Biochemist: The target is a bacterial response regulator, possibly a single domain of it.

Target sequence: MILAIVDDMIFRGKVEEAAKQMGTPLTIAADAEAALRPGQGWSRVLIDLNLSGGDVVAMIRRLREAHPDVPVVGYCSHVQQNLKTQALEAGCTTVLPRSAFVQQLPELLSVETPPNIPE

Starting nanobody: QVQLVESGGGLVQPGGSLRLSCAASGSIFGVYDMGWYRQAPGKQRELVAHIASYGRANYADSVKGRFTISRDNAKNTVYLQMNSLKPEDTAVYYCNEGEYILGPGGRLVLRPNDSWGQGTQVTVSS

Structural biologist: All structures and binding changes here come from a computational model judging predicted interfaces, and none is measured.

Biochemist: Numbering each chain sequentially, the first trial makes the nanobody swaps S53F in CDR2 and L102I in CDR3. What happens?

Structural biologist: The design is less likely to bind, by the model, so both are dropped. S53 hydrogen-bonds to the backbone of target L88, and L102 rests against target Q104, E107 and L108. The variant has no reliable pose, and neither swap can be blamed individually.

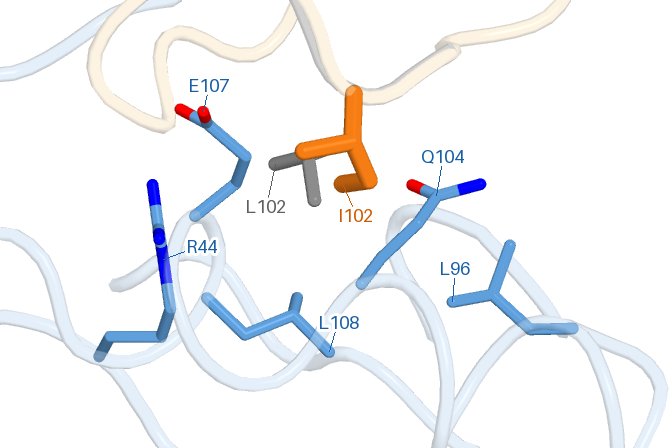
L102I near target Q104, E107 and L108, with the old side chain gray, the new one orange and target residues blue. Dashes in these pictures mark polar contacts in a single prediction; the description keeps to bonds found in a majority of the models.

Biochemist: What about Y32F in CDR1, with G103A, G106P and P112E in CDR3?

Structural biologist: Predicted binding becomes far less likely, with no convincing pose. Y32, G103 and P112 only graze the target, but G106 makes backbone hydrogen bonds to target R44 and E107. Proline restricts the backbone and lacks an amide hydrogen, making G106P a plausible, though unproven, cause.

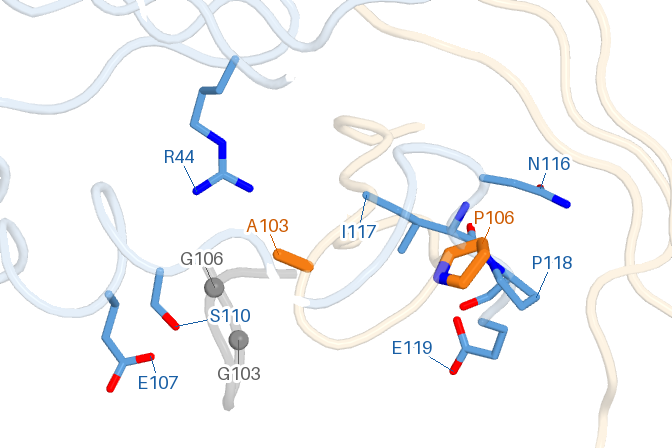
G106P and G103A laid onto the earlier pose, near target R44, E107 and S110.

Biochemist: And D33A in CDR1 together with S53F?

Structural biologist: This design is far more likely to bind, by the model, and becomes the parent sequence. F53 trades serine's hydrogen bond for packing against target E89, while neighboring Y54 gains a hydrogen bond to target T93. Nanobody L47 and L108 lose contact with target P118 and V73, respectively. Position 33 has no steady contact either way, but removing its charge could act indirectly, so the credit stays with the pair.

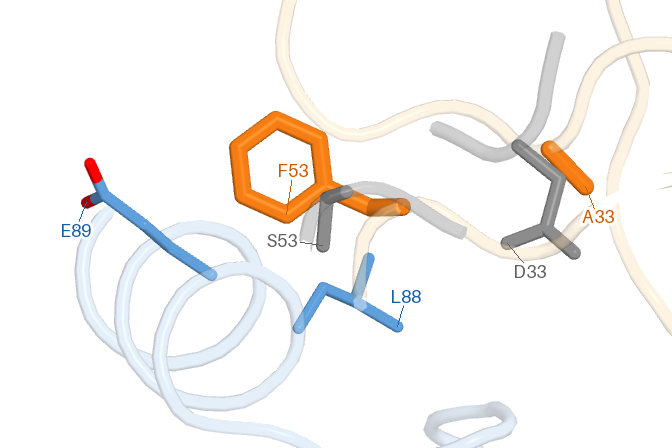
S53F and D33A, with target L88 and E89.

Biochemist: What does F53M do on that background?

Structural biologist: The model finds it less likely to bind, so phenylalanine stays. Methionine only brushes target L88 and E89. Nanobody Y54 exchanges its hydrogen bond to target T93 for contacts with E89 and A90, and nanobody V31 leaves target T85. A flat ring may cover this helix surface better than a flexible chain.

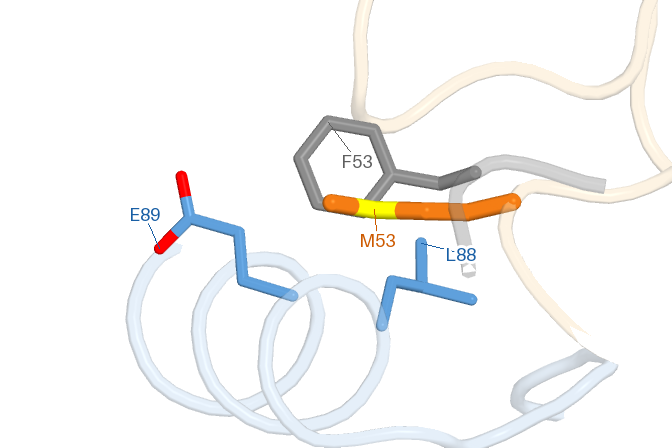
F53M beside target L88 and E89.

Biochemist: How does G103R in CDR3 fare?

Structural biologist: It is about as likely to bind as the parent, by the model, and is not kept. Arginine, like glycine, makes only glancing contact with target E107. Opposite charges are nearby, but no salt bridge appears.

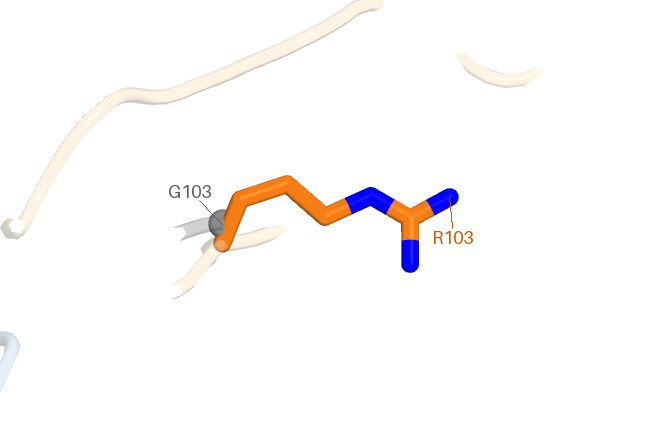
G103R, with no target residue close enough to be drawn.

Biochemist: In the same loop, what about Y100H?

Structural biologist: That makes binding less likely in the model. Histidine retains tyrosine's packing on target T93 and its backbone hydrogen bond to T94. Nanobody L47 regains target P118, but V31 loses target T85 and Y54 loses its hydrogen bond to target T93. The smaller ring may support the surrounding interface less well.

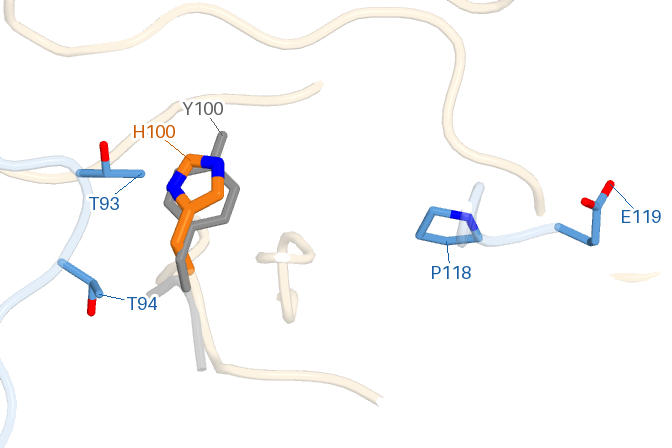
Y100H beside target T93 and T94.

Biochemist: Suppose the nanobody takes Y100F and L108H together.

Structural biologist: Then it is far less likely to bind, by the model. Both original residues lie against target T93, and the variant cannot be placed with confidence. One swap removes a hydroxyl and the other makes a hydrophobic position polar; this trial cannot separate their effects.

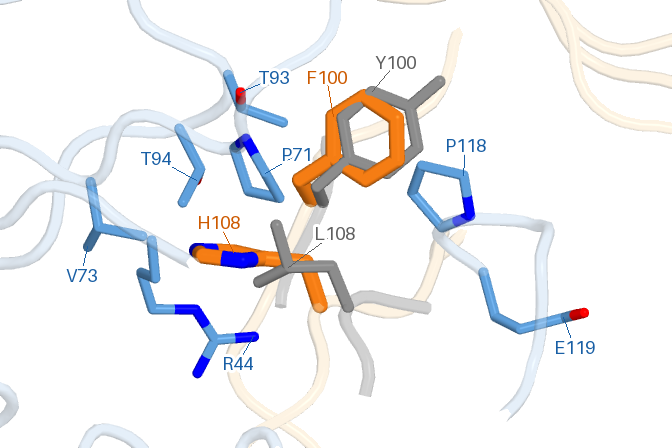
L108H and Y100F laid onto the earlier pose, near target V73, T93 and T94.

Biochemist: What comes of N58P in CDR2 with G105P in CDR3?

Structural biologist: By the model, binding is far less likely, and no dependable pose emerges. In the parent, N58 sits against target I117, and the G105 backbone hydrogen-bonds to target E107 and T113. Either proline could distort the backbone that presents those contacts.

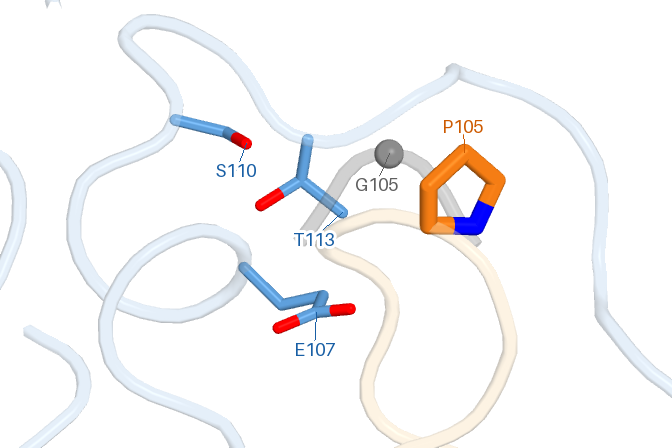
G105P near target E107, S110 and T113.

Biochemist: And nanobody L108K on its own?

Structural biologist: It is far less likely to bind, the model says. Leucine packs against target T93, whereas the lysine variant finds no trustworthy pose. With target P71 and V73 close by, the charge may be unwelcome on a largely nonpolar patch, and target R44 could repel it.

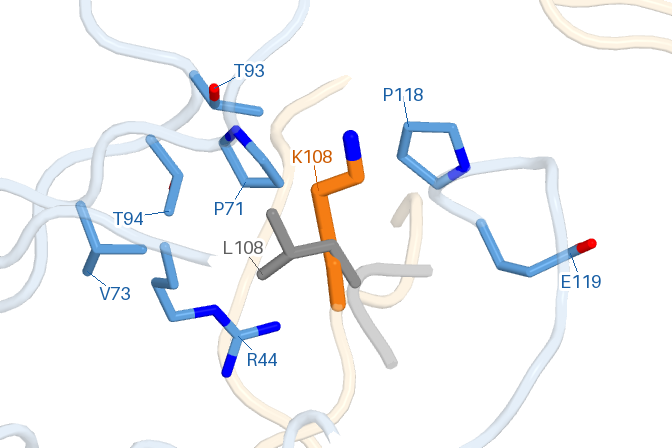
L108K laid onto the earlier pose, near target R44, P71, V73 and T93.

Biochemist: What if Y100F is paired with N113R, also in CDR3?

Structural biologist: The pair leaves the design far less likely to bind, by the model. F100 keeps the contacts with target T93 and T94, and position 113 has no steady partner before or after. Yet the pose shifts: nanobody V31 leaves target T85, F53 leaves target E89, and Y54 loses its hydrogen bond to target T93. The swapped residues' own contacts don't explain the movement.

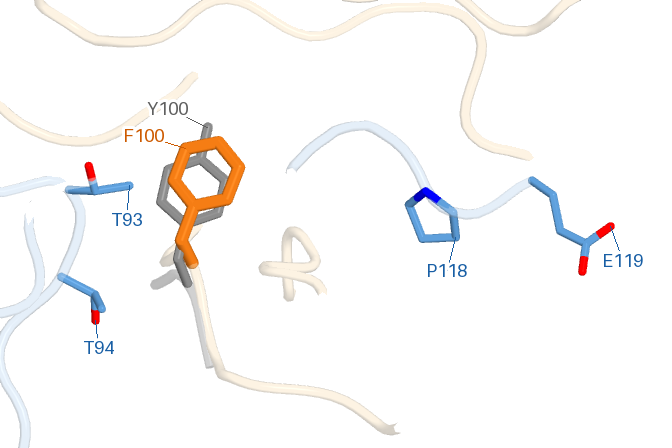
Y100F beside target T93 and T94.

Biochemist: How about A52M and F53S in CDR2, plus E99S and Y100F in CDR3?

Structural biologist: The model rates this combination less likely to bind. M52 newly grazes target T93, S53 recovers the backbone bond to target L88 but gives up E89, and S99 loses glutamate's light contact with target K84. F100 keeps tyrosine's contacts, while nanobody Y54 switches its hydrogen bond from target T93 to R64. Losing the ring at 53 may contribute, but no swap is isolated.

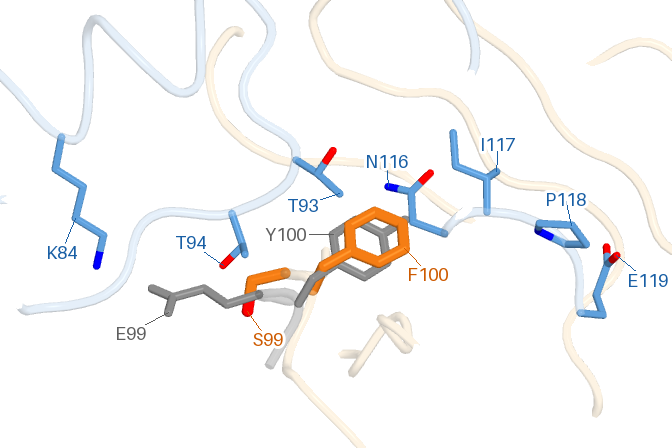
Y100F and E99S, with target K84, T93 and T94.

Biochemist: What does nanobody L108N give?

Structural biologist: A design far less likely to bind, by the model, and without a settled pose. Asparagine is close to leucine in size and uncharged, which suggests that the contact at target T93 depends on hydrophobic character.

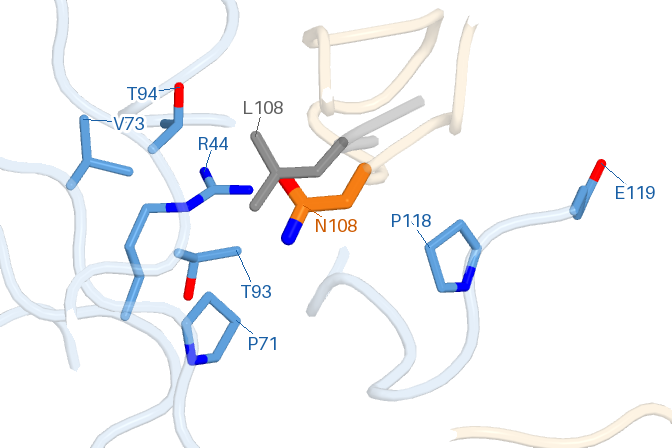
L108N near target P71, V73 and T93.

Biochemist: And Y100L with G106Y in CDR3?

Structural biologist: Binding is predicted to be far less likely, and the pose is again uncertain. Leucine removes the ring over target T93, while tyrosine adds bulk where glycine's backbone bonds to target R44 and E107. That stretch may need glycine's small size and flexibility, though either swap could be responsible.

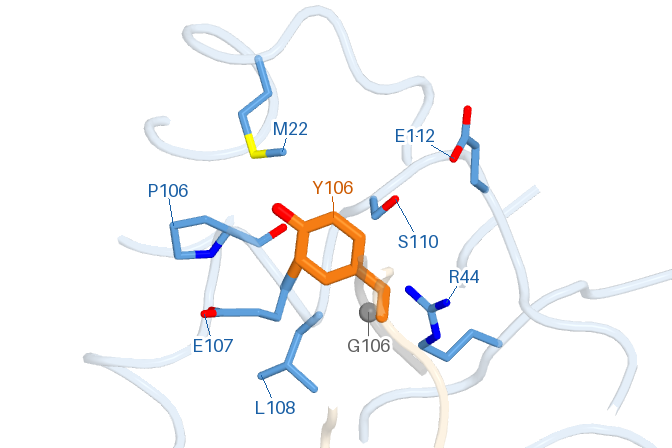
G106Y near target R44, E107 and L108.

Biochemist: Take V31I in CDR1, Y54N in CDR2, and G103S and P104A in CDR3.

Structural biologist: Together they make the design far less likely to bind, by the model. I31 keeps target T85 and E89 but loses L88. Y54 packs on target R64, G91 and T93 and hydrogen-bonds to T93; the shorter asparagine merely skims R64 and G91. S103 still grazes target E107, and A104 loses proline's faint contact there. Y54N removes the most, so it is my suspect, without being isolated.

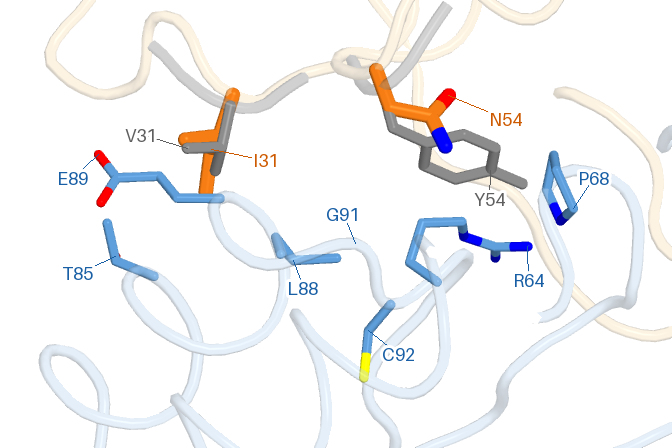
Y54N and V31I, with target R64, T85, L88, E89 and G91.

Biochemist: What happens with nanobody L108T?

Structural biologist: It comes out far less likely to bind in the model. Threonine contacts target P115 instead of T93. Nanobody L47 picks up target P118, but Y54 loses its hydrogen bond to target T93. A short, polar side chain apparently cannot fill leucine's place.

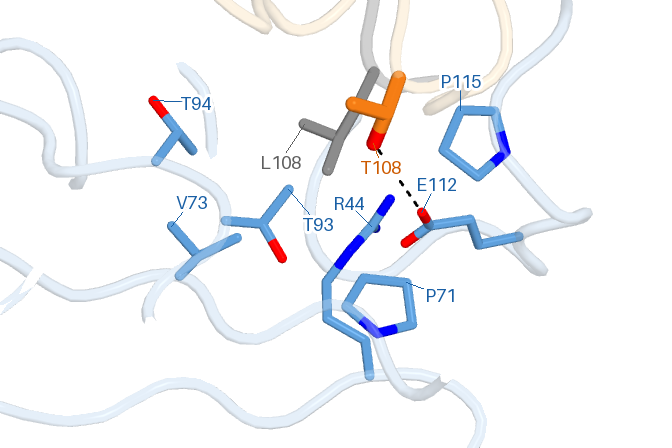
L108T with target V73, T93 and P115.

Biochemist: And nanobody L108F?

Structural biologist: This one is more likely to bind, by the model, and becomes the parent sequence. Where leucine packs only on target T93, phenylalanine also reaches P71, V73, N116 and P118. Nanobody L102 adds a backbone hydrogen bond to target Q104. The broad nonpolar ring seems to fill a patch that leucine only partly covers, consistent with the losses for lysine, asparagine and threonine.

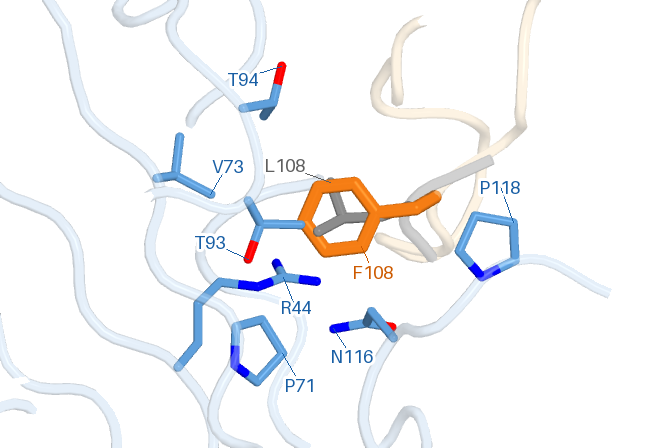
L108F among target P71, V73, T93, N116 and P118.

Biochemist: What about M34R in CDR1, with L102I, G105N and V109R in CDR3?

Structural biologist: The model judges the design more likely to bind, and all four are kept. I102 preserves the backbone bond to target Q104 and the packing on target L108, and adds E107. N105 brushes target S110 and E112 instead of E107 and S110, and R109 lightly meets target E119 instead of P118. Position 34 has no steady contact either way, while nanobody Y32 now packs on target L88. Added positive charge may suit the nearby glutamates, but the gain belongs to the group.

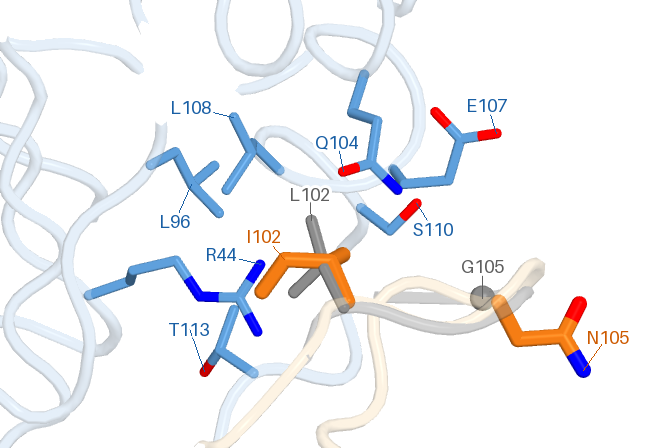
L102I and G105N, with target Q104, E107, L108 and S110.

Biochemist: Which design is best overall?

Structural biologist: That last one, carrying D33A, M34R, S53F, L102I, G105N, L108F and V109R. It has a confidently predicted interface and, by the model, is far more likely to bind than the starting nanobody.

Final sequence: QVQLVESGGGLVQPGGSLRLSCAASGSIFGVYARGWYRQAPGKQRELVAHIAFYGRANYADSVKGRFTISRDNAKNTVYLQMNSLKPEDTAVYYCNEGEYIIGPNGRFRLRPNDSWGQGTQVTVSS

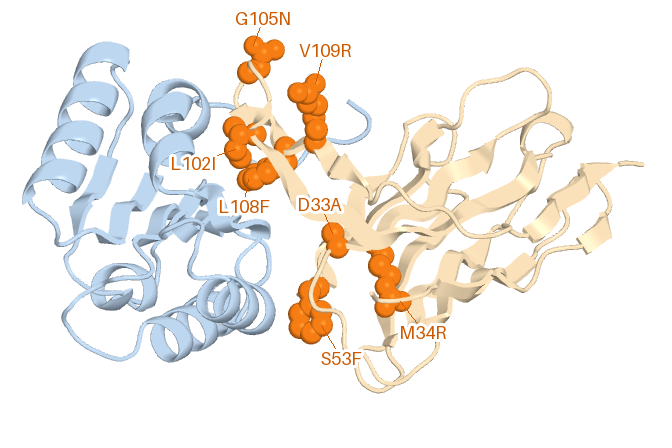
The whole final complex, with the target pale blue, the nanobody pale orange and side chains that differ from the start as orange spheres.

Biochemist: So what does this target want from a binder?

Structural biologist: The predictions favor aromatic rings gathered around target T93. Nanobody F108 covers it along with target R44, P71 and V73. Y100 packs on it and bonds through its backbone to target T94. Y54 hydrogen-bonds to it while lying against target R64, G91 and C92. On the adjoining target helix, T85, L88 and E89 are covered by nanobody V31, Y32 and F53, with phenylalanine preferred to methionine at 53.

Further along CDR3, the favored design has a branched hydrophobic residue at 102 against target E107 and L108, and glycine at 106 bonding to target R44. Salt bridges join nanobody E99 to target K84 and nanobody R107 to target E119, while nanobody L47, H50 and N58 surround target I117.

The predictions most clearly disfavor polar or charged side chains at nanobody 108, and they also count against histidine at 100. With less certainty, since these swaps come only in combinations, they argue against phenylalanine or leucine at 100, shrinking Y54, adding bulk at 106, and proline at 58, 105 or 106.